# Designing a nanobody against bacterial archease

The surface covered by this binder is a patch of β-sheet on bacterial archease. Acidic side chains line one strand, while its neighbours present a mixture of aliphatic, polar and aromatic groups. The binder is a nanobody (VHH) of 115 residues. Every structure and binding outcome described here comes from prediction, and none has been measured.

Target sequence: MKNYELLDHTADIGIIVYGETKEKAFESAAEAMFDLMCPLEKIQEKECFDIEVDGEDLESLLVTWLNELLYVFEVQKLLFRRFDVTLIGHNQLISHCYGERFDPKKHEITREIKAVTYNLLKIEQREDKWMIQVVFDI

Starting nanobody: QVQLQESGGGLVQAGGSLRLSCAVSGILVRNNYVYWYRQAPGKQRELVAIITPSGRLFYADSAKGRFTISRDNTKNTVYLQMDNLKPEDTAVYYCNAHVGLNTYWGQGTQVTVSS

Backbone model:
Amino acid sequence: MKNYELLDHTADIGIIVYGETKEKAFESAAEAMFDLMCPLEKIQEKECFDIEVDGEDLESLLVTWLNELLYVFEVQKLLFRRFDVTLIGHNQLISHCYGERFDPKKHEITREIKAVTYNLLKIEQREDKWMIQVVFDI
Amino acid sequence: QVQLQESGGGLVQAGGSLRLSCAVSGILVRNNYVYWYRQAPGKQRELVAIITPSGRLFYADSAKGRFTISRDNTKNTVYLQMDNLKPEDTAVYYCNAHVGLNTYWGQGTQVTVSS
């Protein structure tokens, strides 16, 4: 059972994810983004890539961080499957991202995600959990 | 072999200060993420501060404005300066390094803040 829901009625791909904390919700969003491109079960944790981003709020931190992950995949050819987000303060995010180098004999990219957008973006705390809604440009 | 050793803990009165040290061997602190965590009795271990390889600093909300993380690359040591200490800061303080796929912990140093 996947940990994300697809948004209805969008021409791009949108998702909704949840987490017990904002850090866990961010991790779920990244997991969903990569699962859309390549099933996570096909990706092993052989390497760690550390990512730091700045932002003015949670929304900009999420968008900047997810777009940085896509850039790392494009440039370094790293497919990620697990994310350890340490979110400290409102202006910075640090994470440790785990995966392996893309191998065309092992990994099939079933969707290309060009960018993470602010379109329909929501990050909300609801009772005992956090919810993130985010749309990817394909 | 990577080893981390904390020191500088002790008993201090509220409003006082302590400086914790994390002496590191086996890796260079300037090239690695180094963390301070703390754990109070009956509570989960919580992040206090981070210093990154590039020298960027991160603080948990409970530490912001009172605690300062720094490093001395010559001594290969990371510090946590704790000012205006409160009884709720009482905990075992751990330093931690994240190196590739591995995480290394020190044994901890006790900080006790009396009222």

Residues are numbered sequentially along each chain, without an antibody numbering scheme.

At the start, the binder's CDR1 places Tyr33 against target Asp50, Glu52, Ile94 and His96, with a hydrogen bond to Glu52, while Tyr35 hydrogen-bonds to His96. In CDR2, Ile50 meets target Ile94, Thr52 meets Glu52, Phe58 covers Gln92 and Ile94, and Arg56 forms salt bridges with Glu52 and Asp54. In CDR3, His98 rests against target His96 and hydrogen-bonds to Tyr98, and Leu101 lies along Lys46, Glu47, Cys48 and Tyr98.

Each design mutates the incumbent, the best nanobody so far, and is compared with it.

## 1. Positions 57 and 100

The first design changes leucine 57 to arginine in CDR2 and glycine 100 to serine in CDR3. Computed binding goes down.

Leu57 only grazes target Gln92, as Gly100 does Cys48, yet the variant cannot be placed reliably on the target. Losing glycine's backbone freedom could disturb CDR3, but the added charge may equally be responsible. The starting nanobody remains the incumbent.

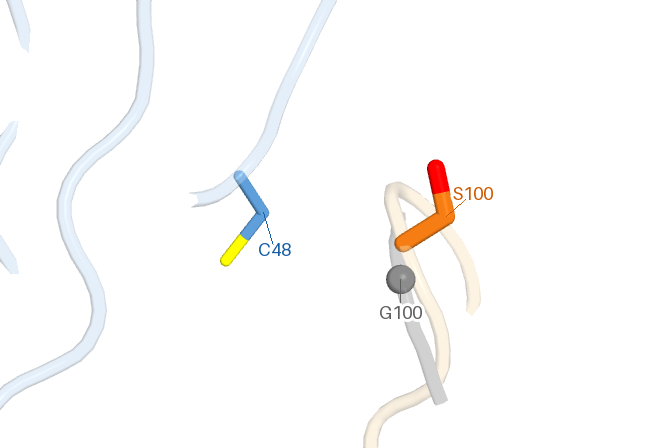
Glycine 100 to serine beside target Cys48, with the old side chain gray, the new one orange and target residues blue. Throughout, dashed lines are the polar contacts of just the one model drawn; the text counts only contacts that most of the models share.

## 2. Positions 32 and 103

Asparagine 32 becomes isoleucine in CDR1, and threonine 103 becomes serine in CDR3. Predicted affinity increases greatly.

Neither position holds a steady contact before or after, so the effect is presumably indirect, perhaps through loop shape. The binder's Tyr35 gains packing and a hydrogen bond with target Thr86. Its Thr52 eases away from Glu52, and Phe58 leaves Gln92 and Ile94 for Leu87. The credit cannot be divided, and both mutations pass into the new incumbent.

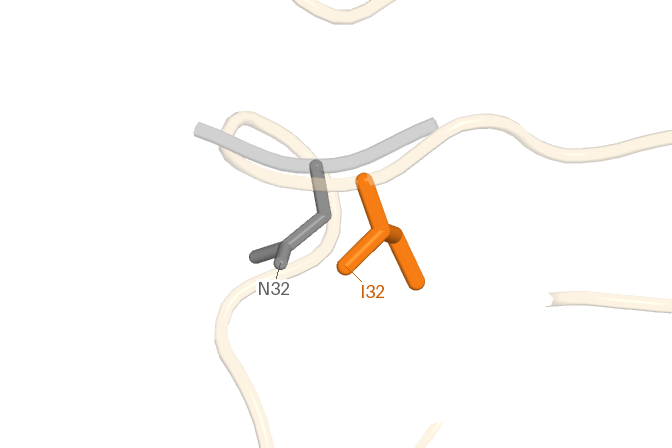
Asparagine 32 to isoleucine, with no target residue near enough to draw.

## 3. Positions 33 and 101

This design combines tyrosine 33 to tryptophan with leucine 101 to lysine. It is expected to be a much weaker binder.

Tryptophan enlarges the ring that sits among target Asp50, Glu52, Ile94 and His96, and lacks the hydroxyl that can bond to Glu52. Lysine introduces charge where Leu101 now lies along target Glu45, Lys46 and Glu47. No dependable complex emerges, and either mutation could be the cause.

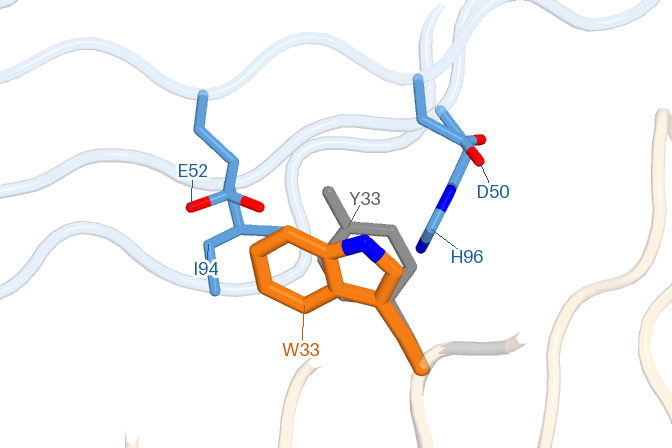
Tyrosine 33 to tryptophan, laid onto the incumbent's pose among target Asp50, Glu52, Ile94 and His96.

## 4. Positions 30 and 99

With arginine 30 to isoleucine in CDR1 and valine 99 to leucine in CDR3, computed binding stays about the same.

Neither position engages the target steadily in either form. The binder's His98 gains hydrogen bonds to target Asp50 and His96, while Leu101 loses Glu45. Extra hydrogen bonds need not bring a net gain, since polar groups give up water to form them. Neither mutation is kept.

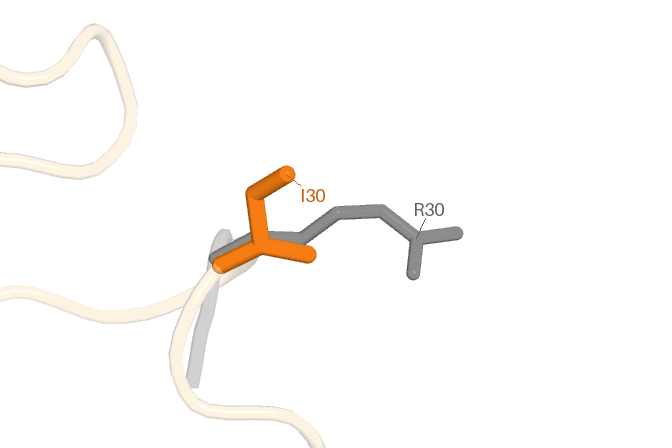
Arginine 30 to isoleucine, too distant from the target for any of its residues to appear.

## 5. Positions 35 and 100

Here tyrosine 35 changes to arginine and glycine 100 to serine. The predicted effect is strongly negative.

The incumbent's Tyr35 hydrogen-bonds to target Thr86 and His96 and leans on Thr86. Arginine can donate hydrogen bonds, but it replaces a rigid, neutral ring with a flexible, charged chain. Serine again displaces the glycine that skims target Cys48 and Tyr98. The binding arrangement becomes uncertain, and the two effects cannot be separated.

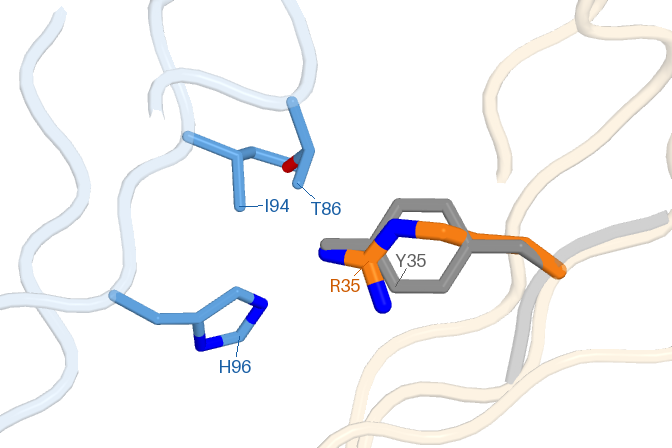
Tyrosine 35 to arginine, overlaid on the incumbent's pose near target Thr86, Ile94 and His96.

## 6. Position 52

The sole mutation is threonine 52 to valine, in CDR2. Predicted affinity decreases sharply.

The binder's Thr52 makes only glancing contact with target Glu52 and Ile94, which hardly explains why the variant finds no convincing position. Valine has nearly the same shape, with a methyl replacing the hydroxyl. That hydroxyl may support the loop or keep a polar surface beside the target's carboxylate.

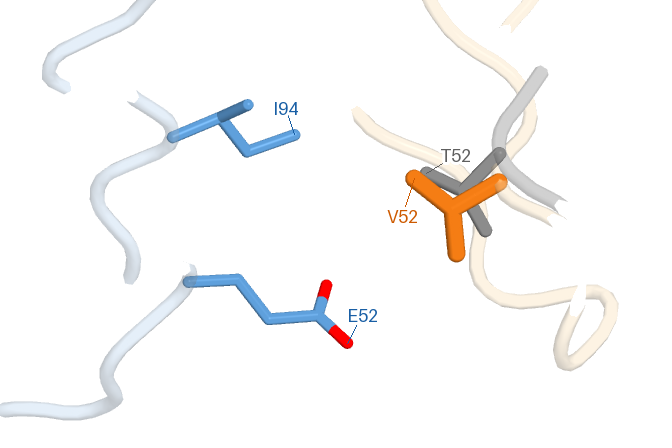
Threonine 52 to valine next to target Glu52 and Ile94.

## 7. Positions 100 and 101

Two CDR3 neighbours change together, glycine 100 to tyrosine and leucine 101 to glutamate. Computed binding goes down steeply.

Tyrosine adds a large ring where glycine just reaches target Cys48 and Tyr98. Glutamate brings negative charge to a position facing target Glu45 and Glu47 as well as Lys46. Crowding and repulsion are both plausible, but the modelled complex is too uncertain to distinguish them.

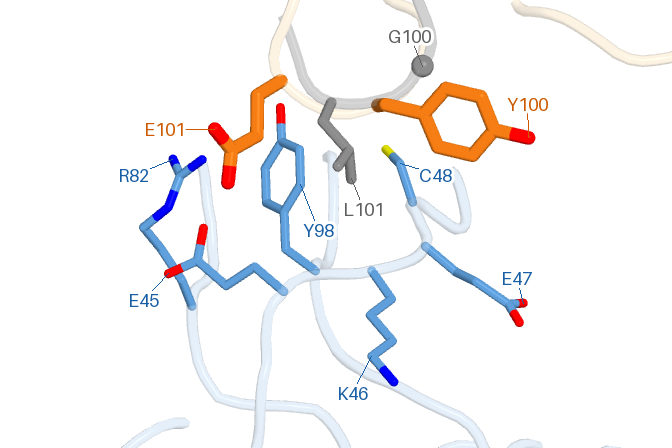
Glycine 100 to tyrosine and leucine 101 to glutamate, with target Glu45, Lys46, Glu47, Cys48, Arg82 and Tyr98.

## 8. Position 33

Changing tyrosine 33 to phenylalanine gives a design expected to be a far weaker binder.

Only the hydroxyl is removed. The remaining ring could in principle still cover target Ile94 and His96, but it cannot hydrogen-bond to Glu52, and no reliable placement is found. This suggests that the ring needs a polar tip beside the acidic strand.

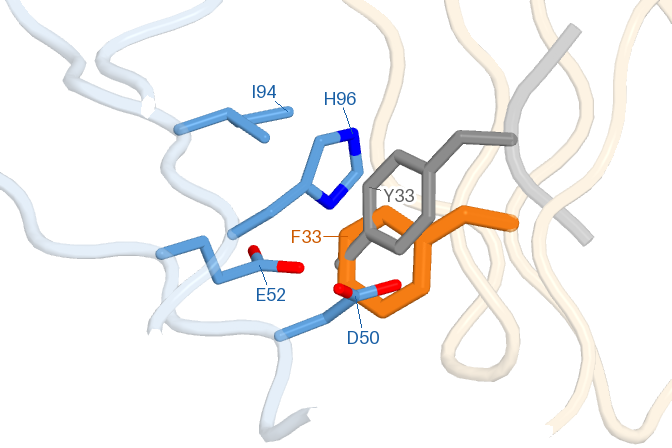
Tyrosine 33 to phenylalanine amid target Asp50, Glu52, Ile94 and His96.

## 9. Position 35

Tyrosine 35 to leucine is tried alone, and its predicted effect is heavily negative.

Leucine remains hydrophobic, but it is shorter and cannot make tyrosine's hydrogen bonds to target Thr86 and His96. The variant has no well-defined position on the sheet. Reach, ring shape and polarity are lost together, so any of them may matter.

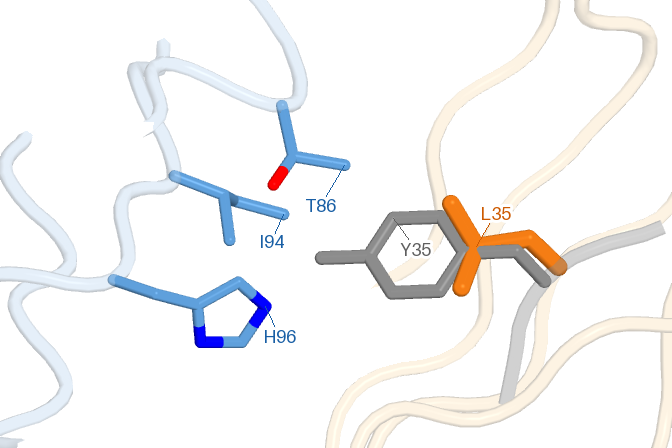
Tyrosine 35 to leucine facing target Thr86, Ile94 and His96.

## 10. Positions 35 and 58

Tyrosine 35 becomes histidine, and phenylalanine 58 in CDR2 becomes methionine. Predicted affinity decreases substantially.

The nanobody shifts on the target. Its His35 only brushes target Thr86 and His96, perhaps because the smaller ring falls short of tyrosine's hydrogen-bonding reach. Met58 rests on target Ile88 and Ile94 in place of Leu87. The binder's Ile50 also loses Leu87, and Leu101 loses Glu45. Design 9 makes position 35 the likelier cause, though it is not isolated here.

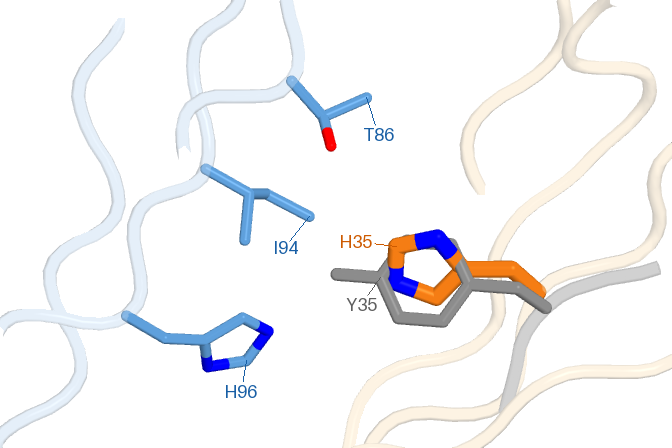
Tyrosine 35 to histidine near target Thr86, Ile94 and His96.

## 11. Position 52

When threonine 52 changes to isoleucine, computed binding goes down by a wide margin.

Isoleucine keeps threonine's β-branch and offers more hydrocarbon toward target Ile94, but also toward the charged Glu52. As with valine, no trustworthy complex results. Both replacements lack the hydroxyl, making its loss a simpler explanation than size.

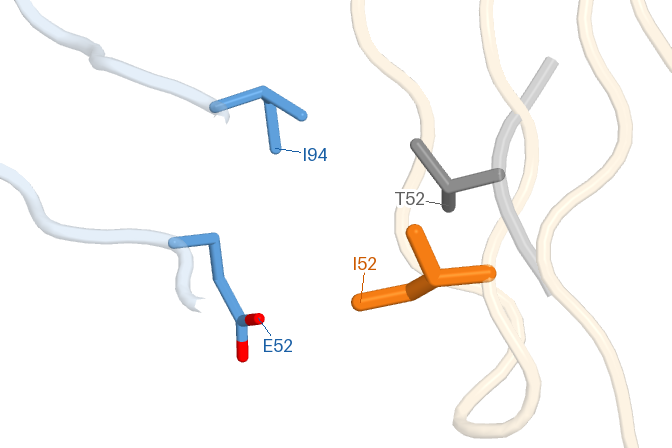
Threonine 52 to isoleucine alongside target Glu52 and Ile94.

## 12. Positions 33 and 103

This design pairs tyrosine 33 to phenylalanine with serine 103 to asparagine. The predicted effect is severely negative.

The hydrogen bond to target Glu52 again loses its donor, and the nanobody's placement is unresolved. Ser103 has no lasting target contact to lose. Phe33 alone produces a large drop in design 8, so we learn only that Asn103 does not compensate.

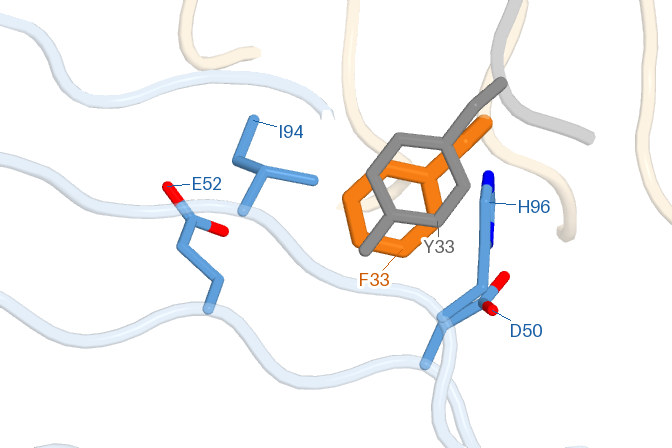
Tyrosine 33 to phenylalanine, shown with target Asp50, Glu52, Ile94 and His96.

## 13. Position 35

The mutation is tyrosine 35 to glutamine. A much weaker binder is expected.

Glutamine can donate and accept hydrogen bonds, yet it yields no dependable arrangement against target Thr86 and His96. Taken with leucine, this suggests that neither polarity nor hydrophobicity suffices. The site seems to need a polar group held at the end of a long, rigid ring.

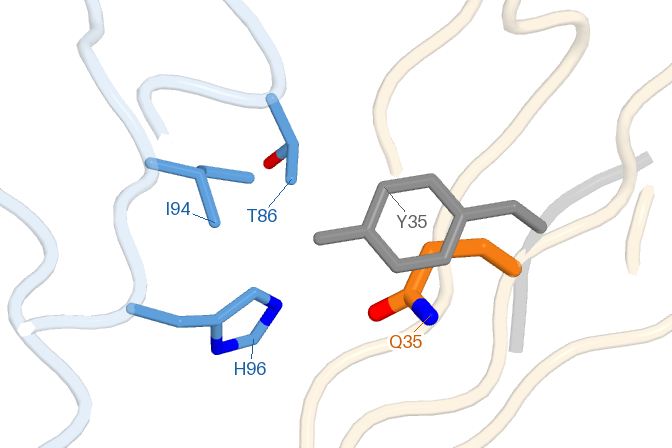
Tyrosine 35 to glutamine opposite target Thr86, Ile94 and His96.

## 14. Position 33

Tyrosine 33 to tryptophan now appears by itself. Predicted affinity decreases steeply.

The modelled binding position is again uncertain. Tryptophan has a hydrogen-bond donor, but it sits elsewhere on a wider ring and may not reach target Glu52. As with phenylalanine, aromatic character seems insufficient. This mutation could account for design 3, leaving the effect of Lys101 unknown.

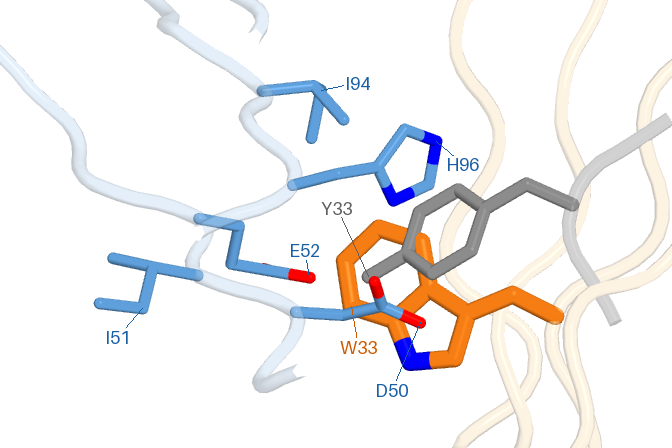
Tyrosine 33 to tryptophan among target Asp50, Ile51, Glu52, Ile94 and His96.

## 15. Positions 58 and 101

Phenylalanine 58 changes to tryptophan and leucine 101 to phenylalanine. The predicted effect is roughly neutral.

Trp58 keeps the contact with target Leu87. Phe101 retains target Glu45, Lys46 and Glu47 and extends over Cys48 and Tyr98. Both sites seem to have room for larger hydrophobic groups, although opposing effects could cancel. The incumbent stays.

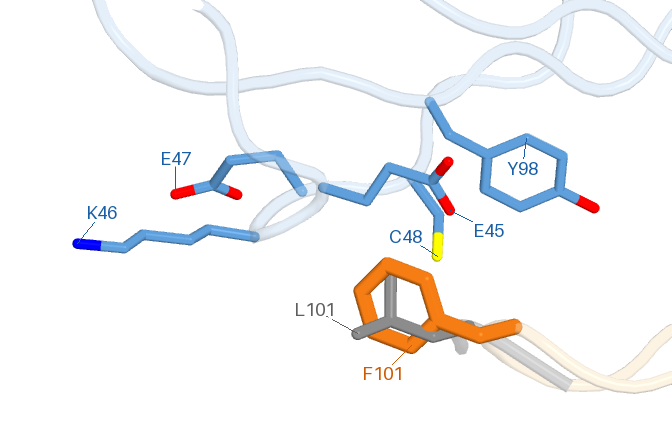
Leucine 101 to phenylalanine along target Glu45, Lys46, Glu47, Cys48 and Tyr98.

## 16. Position 58

With phenylalanine 58 to leucine, computed binding goes up.

Leu58 trades target Leu87 for Ile88 and Ile94, and the binder's Ile50 also moves from Leu87 to Ile88. Branched aliphatic side chains thus gather on both sides, plausibly fitting more snugly than the ring allows. The binder's His98 gains contact with target Asp84 and a hydrogen bond to Tyr98, while Tyr35 gives up its hydrogen bond to Thr86. Met58 reaches the same isoleucines in design 10, further pointing to His35 as the likely problem there. This design becomes the incumbent.

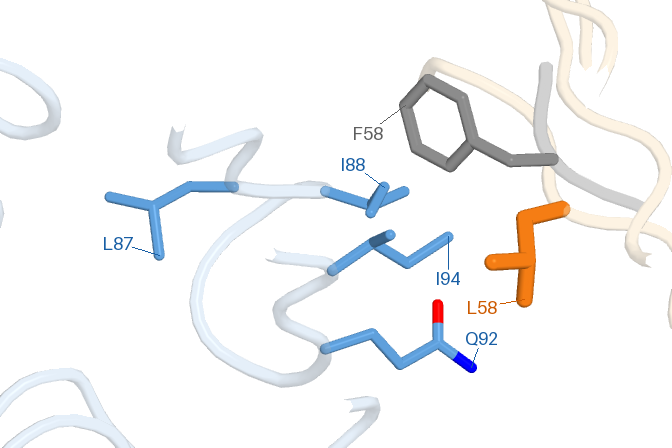
Phenylalanine 58 to leucine with target Leu87, Ile88, Gln92 and Ile94.

## What this target wants from a binder

Design 16 is the best overall, carrying asparagine 32 to isoleucine, phenylalanine 58 to leucine and threonine 103 to serine. Its interface is modelled with confidence, and its predicted affinity is far above that of the starting nanobody.

Final nanobody: QVQLQESGGGLVQAGGSLRLSCAVSGILVRNIYVYWYRQAPGKQRELVAIITPSGRLLYADSAKGRFTISRDNTKNTVYLQMDNLKPEDTAVYYCNAHVGLNSYWGQGTQVTVSS

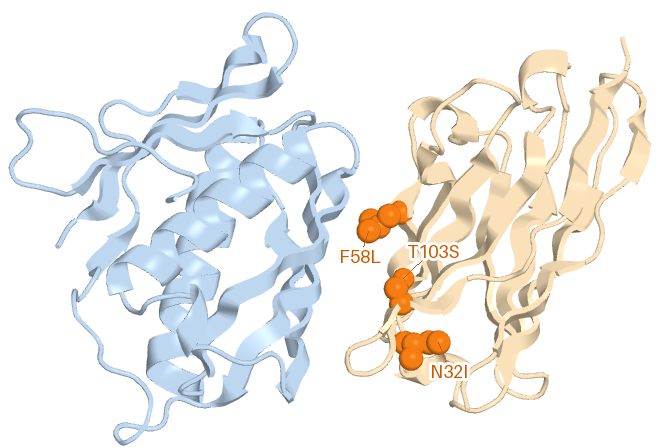
The final complex, with the target pale blue, the binder pale orange and the side chains that differ from the start as orange spheres.

The predictions favor two tyrosines on the binder. Tyr33 covers target Asp50, Glu52, Ile94 and His96 and hydrogen-bonds to Glu52, while Tyr35 rests on Thr86 and hydrogen-bonds to His96. Beside them, aliphatic side chains suit the target's isoleucines: the binder's Ile50 and Leu58 meet Ile88 and Ile94, and framework Leu47 meets Thr86.

Binder Arg56 supplies positive charge to target Glu52 and Asp54, and His98 contacts Asp84, His96 and Tyr98, though neither is tested by mutation. At binder position 101, leucine or possibly phenylalanine suits the stretch from target Glu45 to Glu47 and nearby Tyr98. Ile32 and Ser103 are favored as a pair despite having no steady target contact.

The predictions argue against replacing either tyrosine, even conservatively, or swapping the binder's Thr52 for an aliphatic residue. More tentatively, since these changes never occur alone, they favor keeping Gly100 and avoiding charge at position 101.